The target is the RBD domain of human Regulator of G-protein signaling 12.

Target sequence: LFRLDLVPINRSVGLKAKPTKPVTEVLRPVVARYGLDLSGLLVRLSGEKEPLDLGAPISSLDGQRVVLEEK

Starting minibinder: NSEEEERYVREMLSDMLAIVMENPDIVISQEPRRGNEIFMMALSDDKVKVTIISRRPDERLARIILEFLRERGIRVELIQQ

Co-folded model of the target and the binder:
């Protein structure tokens, strides 16, 4: 389970998914439901400037806070 | 006011439901009110499991969840912790 901060809409959700699923496959449908397009967002771990690896398994985010911002 | 609060909760449930129904392996959680309760929603078999995590059960919130899902013909398992 990890936290996702949807900064453009001032919302935060907790997410869990199949541990081997790539991050992008989990995030894309979720942000789309809130009217956002993942391709226009910077995706980073809270406190880090570098974009995270969207190809990484979703389990790499367990216990982490992920921040989504407009580019 | 309680009408605005119920509307907010229903909108939150609508977004969560859409996500789990379209993505059966995703579990989503949200706080309907700051620091008081956590809603956790997942699809299990042919029903929606909703877990309310709170210090004190709120019968009103449980009723909102049950009515929301019943109105949509969705089988629900409600768990309060």
């Amino acid at each position: 389970l990890f936290r996702l901060d949807l900064v453009p809409i001032n919302r935060s959700v907790g997410l869990k998914a199949k541990p081997t699923k790539p991050v992008t496959e989990v995030l894309r449908p979720v942000v789309a439901r809130y009217g956002l397009d993942l391709s226009g967002l910077l995706v980073r771990l809270s406190g880090e400037k570098e974009p995270l690896d969207l190809g990484a398994p979703i389990s790499s985010l367990d216990g982490q806070r992920v921040v989504l911002e407009e580019k | 006011n309680s009408e605005e609060e119920e509307r907010y909760v229903r909108e939150m449930l609508s977004d969560m439901l859409a996500i789990v129904m379209e993505n059966p392996d995703i579990v989503i959680s949200q706080e309907p009110r700051r620091g008081n309760e956590i809603f956790m929603m997942a699809l299990s078999d042919d029903k929606v499991k909703v877990t309310i995590i709170s210090r004190r059960p709120d019968e009103r919130l449980a009723r909102i969840i049950l009515e929301f899902l019943r109105e949509r013909g969705i089988r629900v398992e409600l768990i309060q912790q």

The structures and binding effects here are model predictions, so experiments might show something different.

How would you rate a candidate with proline in place of the binder's Asp15, Glu31 and Arg33, and arginine in place of its Ile53? Beneficial, the prediction says, and it becomes the best design so far. Pro15, in the first helix, still rests against target Tyr34 but gives up aspartate's salt bridge to target Arg11. Loop residue Pro31 brushes target Arg3 and Ser12, while the other swaps make no lasting contact. Binder Glu37 gains a salt bridge to target Arg3, perhaps because the prolines stiffen its loop.

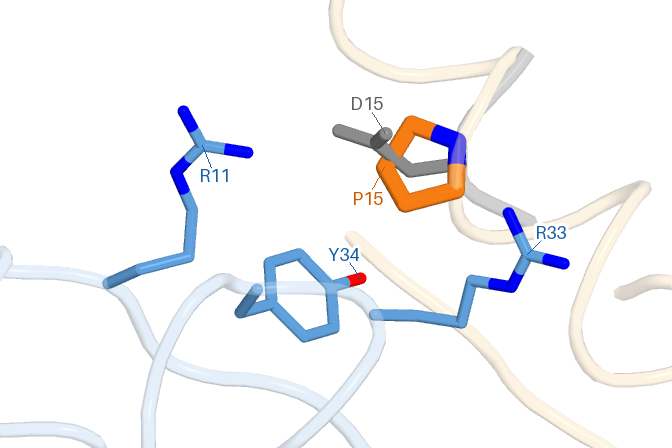
Proline in place of Asp15 near target Arg11, Arg33 and Tyr34, with the old side chain gray, the new orange and target residues blue. Dashes in these pictures mark polar contacts in a single prediction; the text follows the consensus of the predictions, so the two can differ.

Would alanine in place of Gln30, glycine in place of Ser54 and glutamate in place of Arg55 tighten or loosen this new binder's grip? Loosen it, as modelled. Gln30, on the first strand, lies against target Val13 and hydrogen-bonds to target Tyr34, and alanine reaches neither. The binder's Glu37 bridge also disappears. Either loss could matter, as could the two loop swaps, which make no contact.

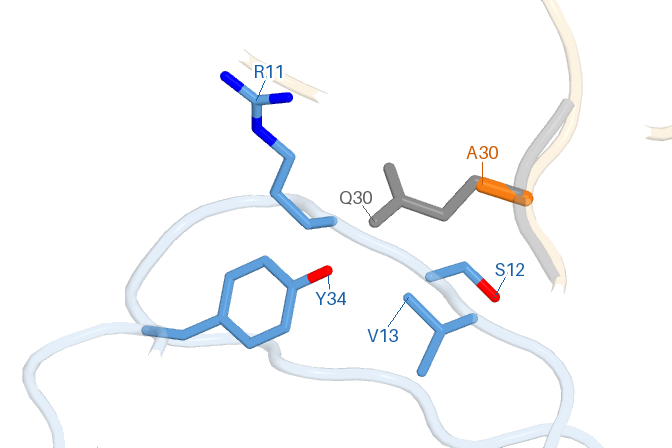
Alanine in place of Gln30, with target Ser12, Val13 and Tyr34.

Is a binder with glutamate in place of Val27, methionine in place of Gln30 and tryptophan in place of Glu37 likely to gain or lose affinity? It is predicted to lose affinity. Glu27 keeps the backbone hydrogen bond to target Lys16, but Met30 and Trp37 find no partners. Losing the polar links to target Tyr34 and Arg3 may contribute.

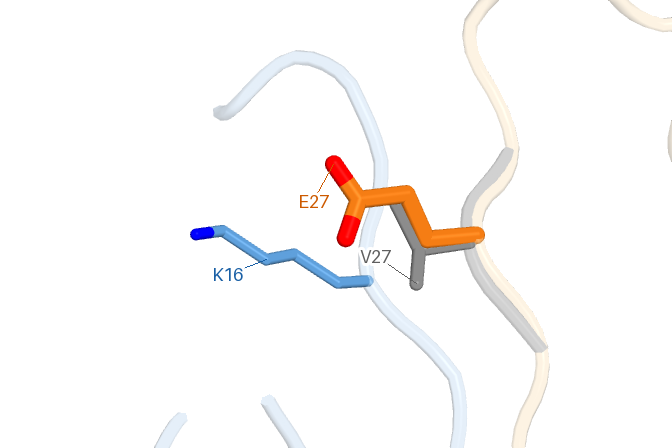
Glutamate in place of Val27, beside target Lys16.

Is binding stronger or weaker with isoleucine in place of the binder's Met12, aspartate in place of Pro15, alanine in place of Gln30 and glutamate in place of Arg56? Much weaker, by prediction. Asp15 pairs with target Arg11 and Arg33, but binder Glu22 and Glu37 lose their salt bridges, Gln30's contacts vanish, and binder Asp25 loses a hydrogen bond to the backbone of target Lys18. New charge pairs need not mean a net gain.

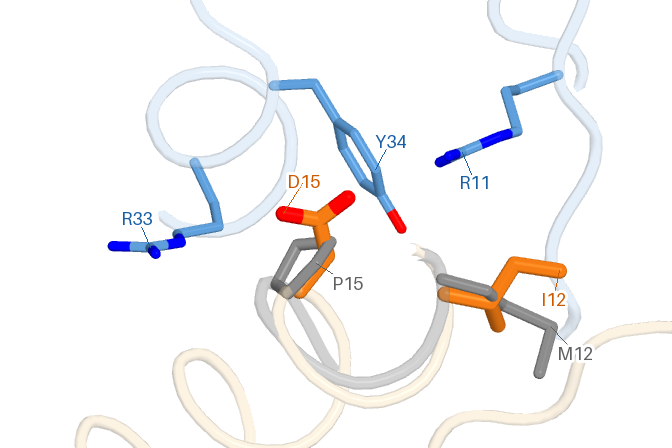
Aspartate in place of Pro15 and isoleucine in place of Met12, with target Arg11, Arg33 and Tyr34.

How would you rate aspartate in place of the binder's Ala18, with glutamine in place of both Ile19 and Ile28? Very harmful, the model predicts. No reliable bound arrangement emerges, so only the old contacts offer clues. Ala18 and Ile19 together cover target Val30, Arg33 and Tyr34, while Ile28 covers target Val13 and Leu15. Polar side chains probably suit this largely greasy surface poorly.

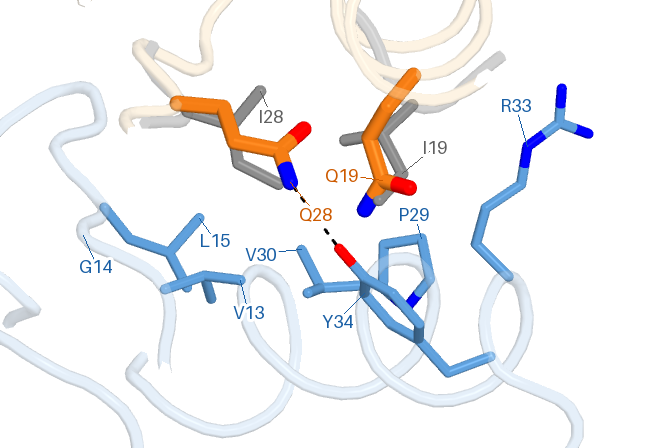
Glutamine in place of Ile19 and Ile28, with target Val13, Leu15, Val30, Arg33 and Tyr34.

Would glutamate in place of Tyr8, lysine in place of Glu22, alanine in place of Gln30 and arginine in place of Ile74 tighten or loosen the binder's grip? Neither, by prediction, so the best design so far stands. Lys22 forfeits the salt bridge to target Arg33, Ala30 forfeits the hydrogen bond to target Tyr34, and the other swaps touch nothing consistently. Binder Pro15 now leans on target Arg33, which may partly compensate.

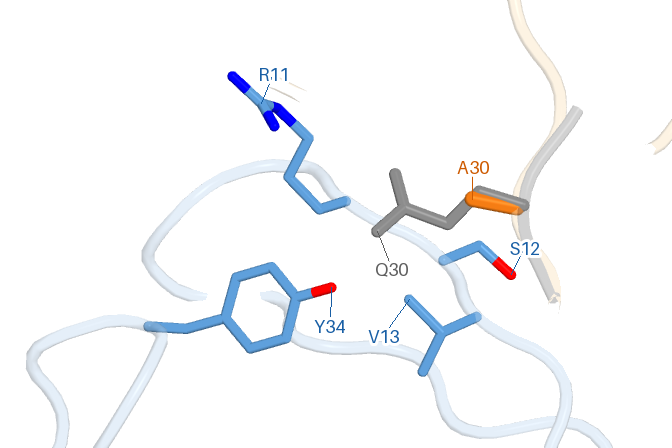
Alanine in place of Gln30, near target Ser12, Val13 and Tyr34.

Does the binder gain or lose affinity with aspartate in place of Pro15 and arginine in place of both Pro31 and Pro57? A slight gain is expected, making this candidate the best design so far. Asp15 stays against target Tyr34 and takes over the bridge to target Arg33 from binder Glu22. Neither new arginine holds onto the target, so the contacts leave the gain largely unexplained.

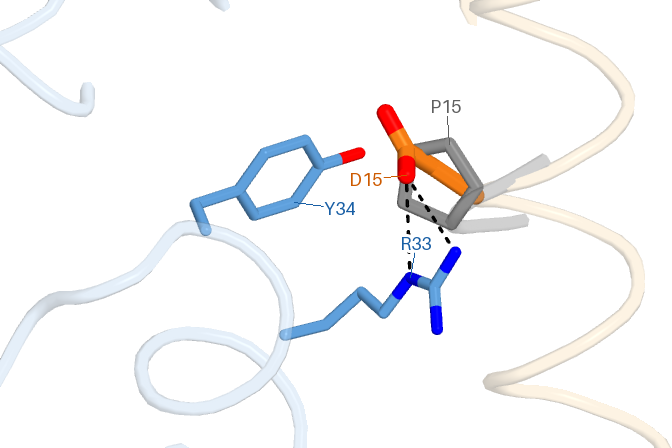
Aspartate in place of Pro15, with target Arg33 and Tyr34.

Is binding stronger or weaker with tyrosine in place of the binder's Ile26, glutamate in place of Val27, valine in place of Ser29 and leucine in place of Gln30? Far weaker, as computed. Where isoleucine only grazes, Tyr26 presses on target Leu15, Ala17, Val26, Pro29 and Val30. However, Val29 and Leu30 cannot make the side-chain hydrogen bonds to target Gly14 and Tyr34, and binder Ile19 leaves that tyrosine. The larger ring at 26 may shift how the binder sits.

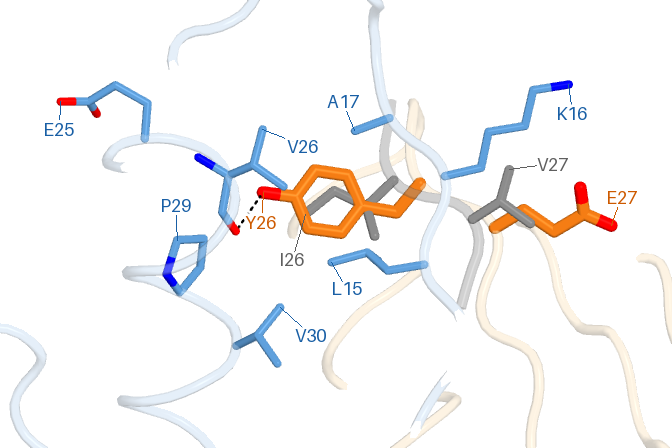
Tyrosine in place of Ile26 and glutamate in place of Val27, with target Leu15, Lys16, Val26 and Val30.

How would you rate proline in place of the binder's Asp15, alanine in place of Gln30 and lysine in place of Ile74? Slightly beneficial in the prediction, and all three swaps carry forward. Pro15 nestles against target Arg33 and Tyr34, and binder Glu22 recovers its bridge to that arginine. This may offset the contacts lost with Gln30, which evidently is dispensable. Lys74 has no steady partner.

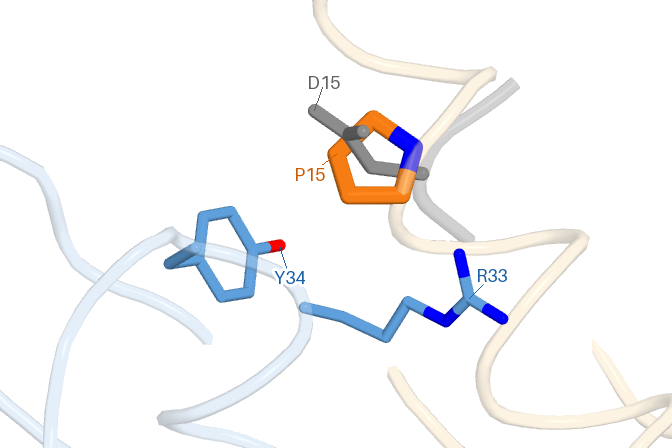
Proline in place of Asp15, beside target Arg33 and Tyr34.

Would tyrosine in place of both Pro15 and Ile26, with glutamine in place of Ile28, tighten or loosen the binder's grip? Loosen it greatly, the model suggests. Tyr26 again makes broad contact, but Tyr15 loses target Arg33, and Gln28 gives up isoleucine's close fit against target Val13 and Leu15. A polar amide on that nonpolar patch is a plausible cost.

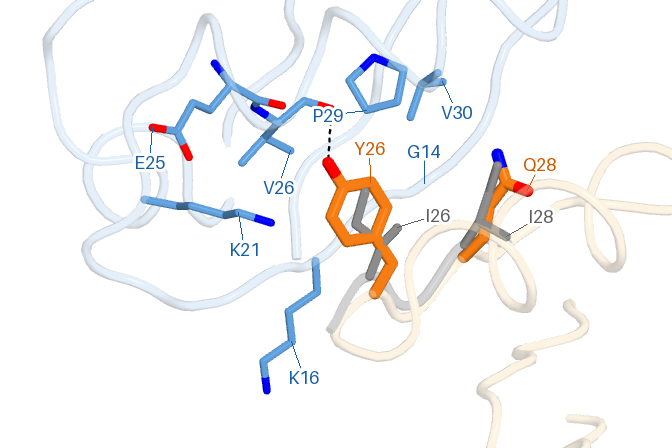
Tyrosine in place of Ile26 and glutamine in place of Ile28, with target Gly14, Val26, Pro29 and Val30.

Is affinity gained or lost with valine in place of the binder's Met16 and Ile19, leucine in place of Ile28 and asparagine in place of Ser29? A large loss is predicted. Val19 falls short of target Tyr34, and Leu28 keeps target Leu15 but loses Val13. Asn29 hydrogen-bonds to target Arg3, while binder Glu37 lets go of it. Shape seems to matter as well as greasiness, though no swap is tested alone.

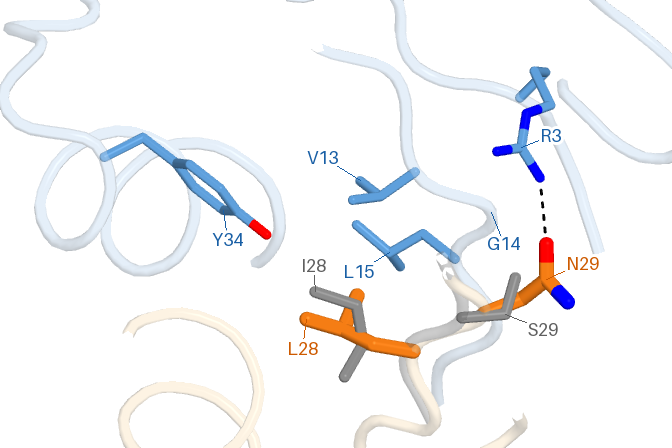
Asparagine in place of Ser29 and leucine in place of Ile28, with target Arg3, Val13, Gly14 and Leu15.

Is binding stronger or weaker with lysine in place of the binder's Glu22, valine in place of Ser29 and glutamate in place of Arg55? Weaker, as modelled. The bridges to target Arg33 and Arg3 both go. Val29 keeps the backbone pairing with target Gly14 but lacks serine's additional hydrogen bond. Since an earlier candidate tolerates Lys22, the other swaps may matter more.

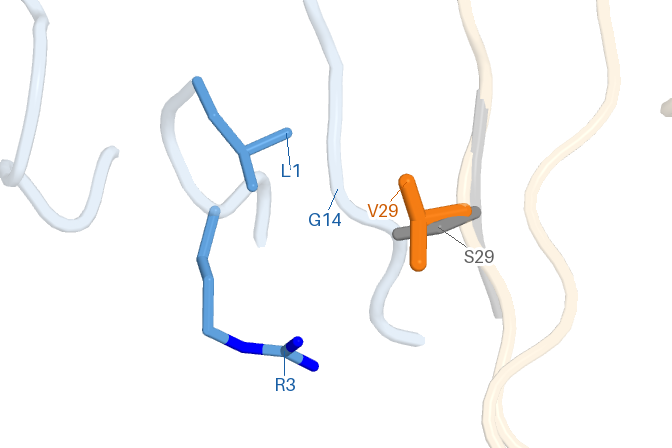
Valine in place of Ser29, with target Leu1, Arg3 and Gly14.

How would you rate lysine in place of the binder's Glu22, tyrosine in place of Ile26, valine in place of Ser29 and phenylalanine in place of Ala30? Harmful, by prediction. Lys22 puts positive charge beside target Arg33, Val29 again lacks serine's hydroxyl, and Phe30 finds no partner. Tyr26 gains contacts while binder Ile19 loses target Tyr34 and binder Ile28 loses target Val13, apparently a poor trade.

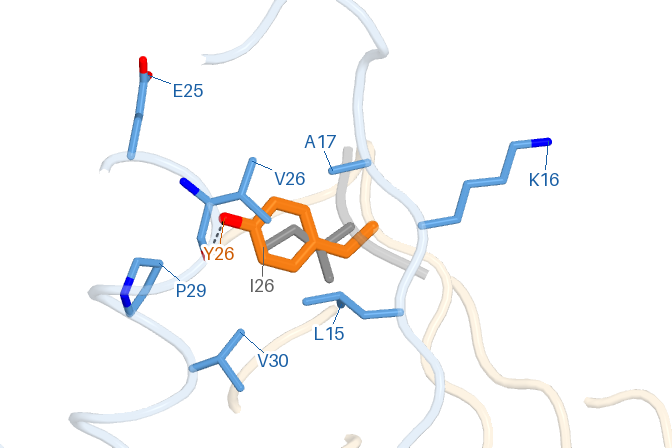
Tyrosine in place of Ile26, with target Leu15, Ala17, Val26, Pro29 and Val30.

Would phenylalanine in place of Pro15, valine in place of Glu22 and tyrosine in place of Ala30 tighten or loosen the binder's grip? The computed grip is far looser. Phe15 reaches target Val13 and Tyr34, possibly crowding out binder Ile19, which loses that tyrosine. Val22 cannot bridge to target Arg33, and Tyr30 merely skims target Ser12.

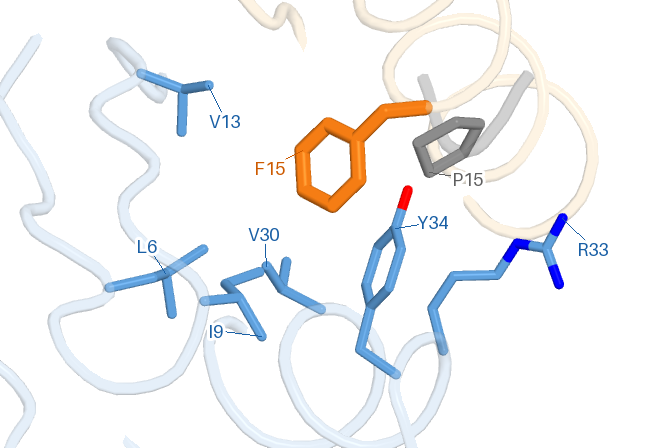
Phenylalanine in place of Pro15, with target Val13, Arg33 and Tyr34.

Does the binder gain or lose affinity with aspartate in place of Pro15, glutamine in place of Ile26 and glutamate in place of Arg56? It is expected to lose a great deal. Asp15 keeps only target Tyr34, and Gln26 settles on target Ala17, leaving the target's Leu15, Val26 and Val30. Aspartate at 15 also appears in an improved candidate, so suspicion falls more on polar Gln26 or the charge reversal at 56, though the latter makes no contact.

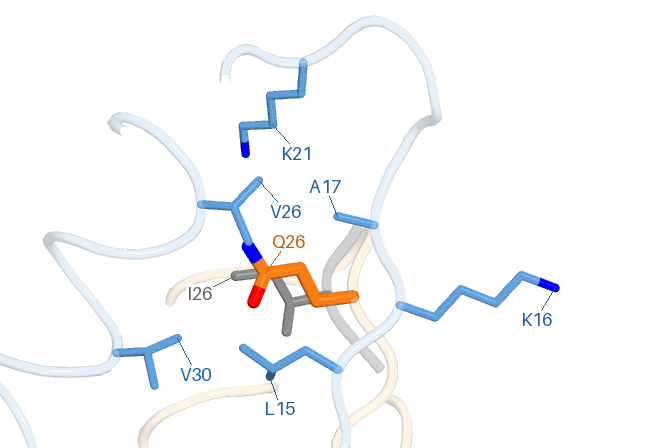
Glutamine in place of Ile26, with target Leu15, Ala17, Val26 and Val30.

The best design overall is the ninth candidate, predicted to bind far better than the start. It carries Pro15, Ala30, Arg31, Pro33, Arg53, Arg57 and Lys74.

Final sequence: NSEEEERYVREMLSPMLAIVMENPDIVISARPPRGNEIFMMALSDDKVKVTIRSRRRDERLARIILEFLRERGKRVELIQQ

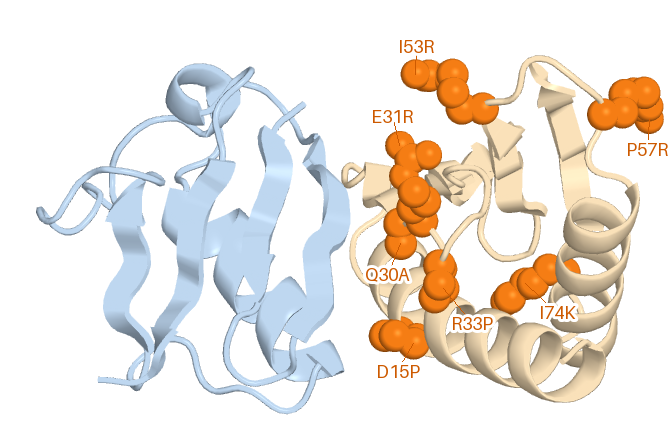
The final complex, with the target pale blue, the binder pale orange and side chains that differ from the start as orange spheres.

The predictions favor a binder whose strand pairs through the backbone at positions 27 and 29 with target Lys16 and Gly14, with serine at 29 adding a hydrogen bond. They favor isoleucine at 19 against target Val30, Arg33 and Tyr34, and at 28 against target Val13 and Leu15. Around this core, the binder's compact Pro15 and Ala18 fit against the target helix, and its acidic Glu22, Asp25 and Glu37 meet target Arg33, Lys21 and Arg3 respectively. Aspartate also serves at 15, and either glutamine or alanine at 30.

Because the swaps come in groups, the warnings are tentative. The predictions disfavor polar or reshaped side chains at binder positions 19 and 28, aromatic rings at 15, 26 and 30, glutamine at 26, and replacing Ser29. They also lean against glutamate at 55 or 56, while every improvement adds a basic residue with no steady target contact, a pattern the interface does not explain.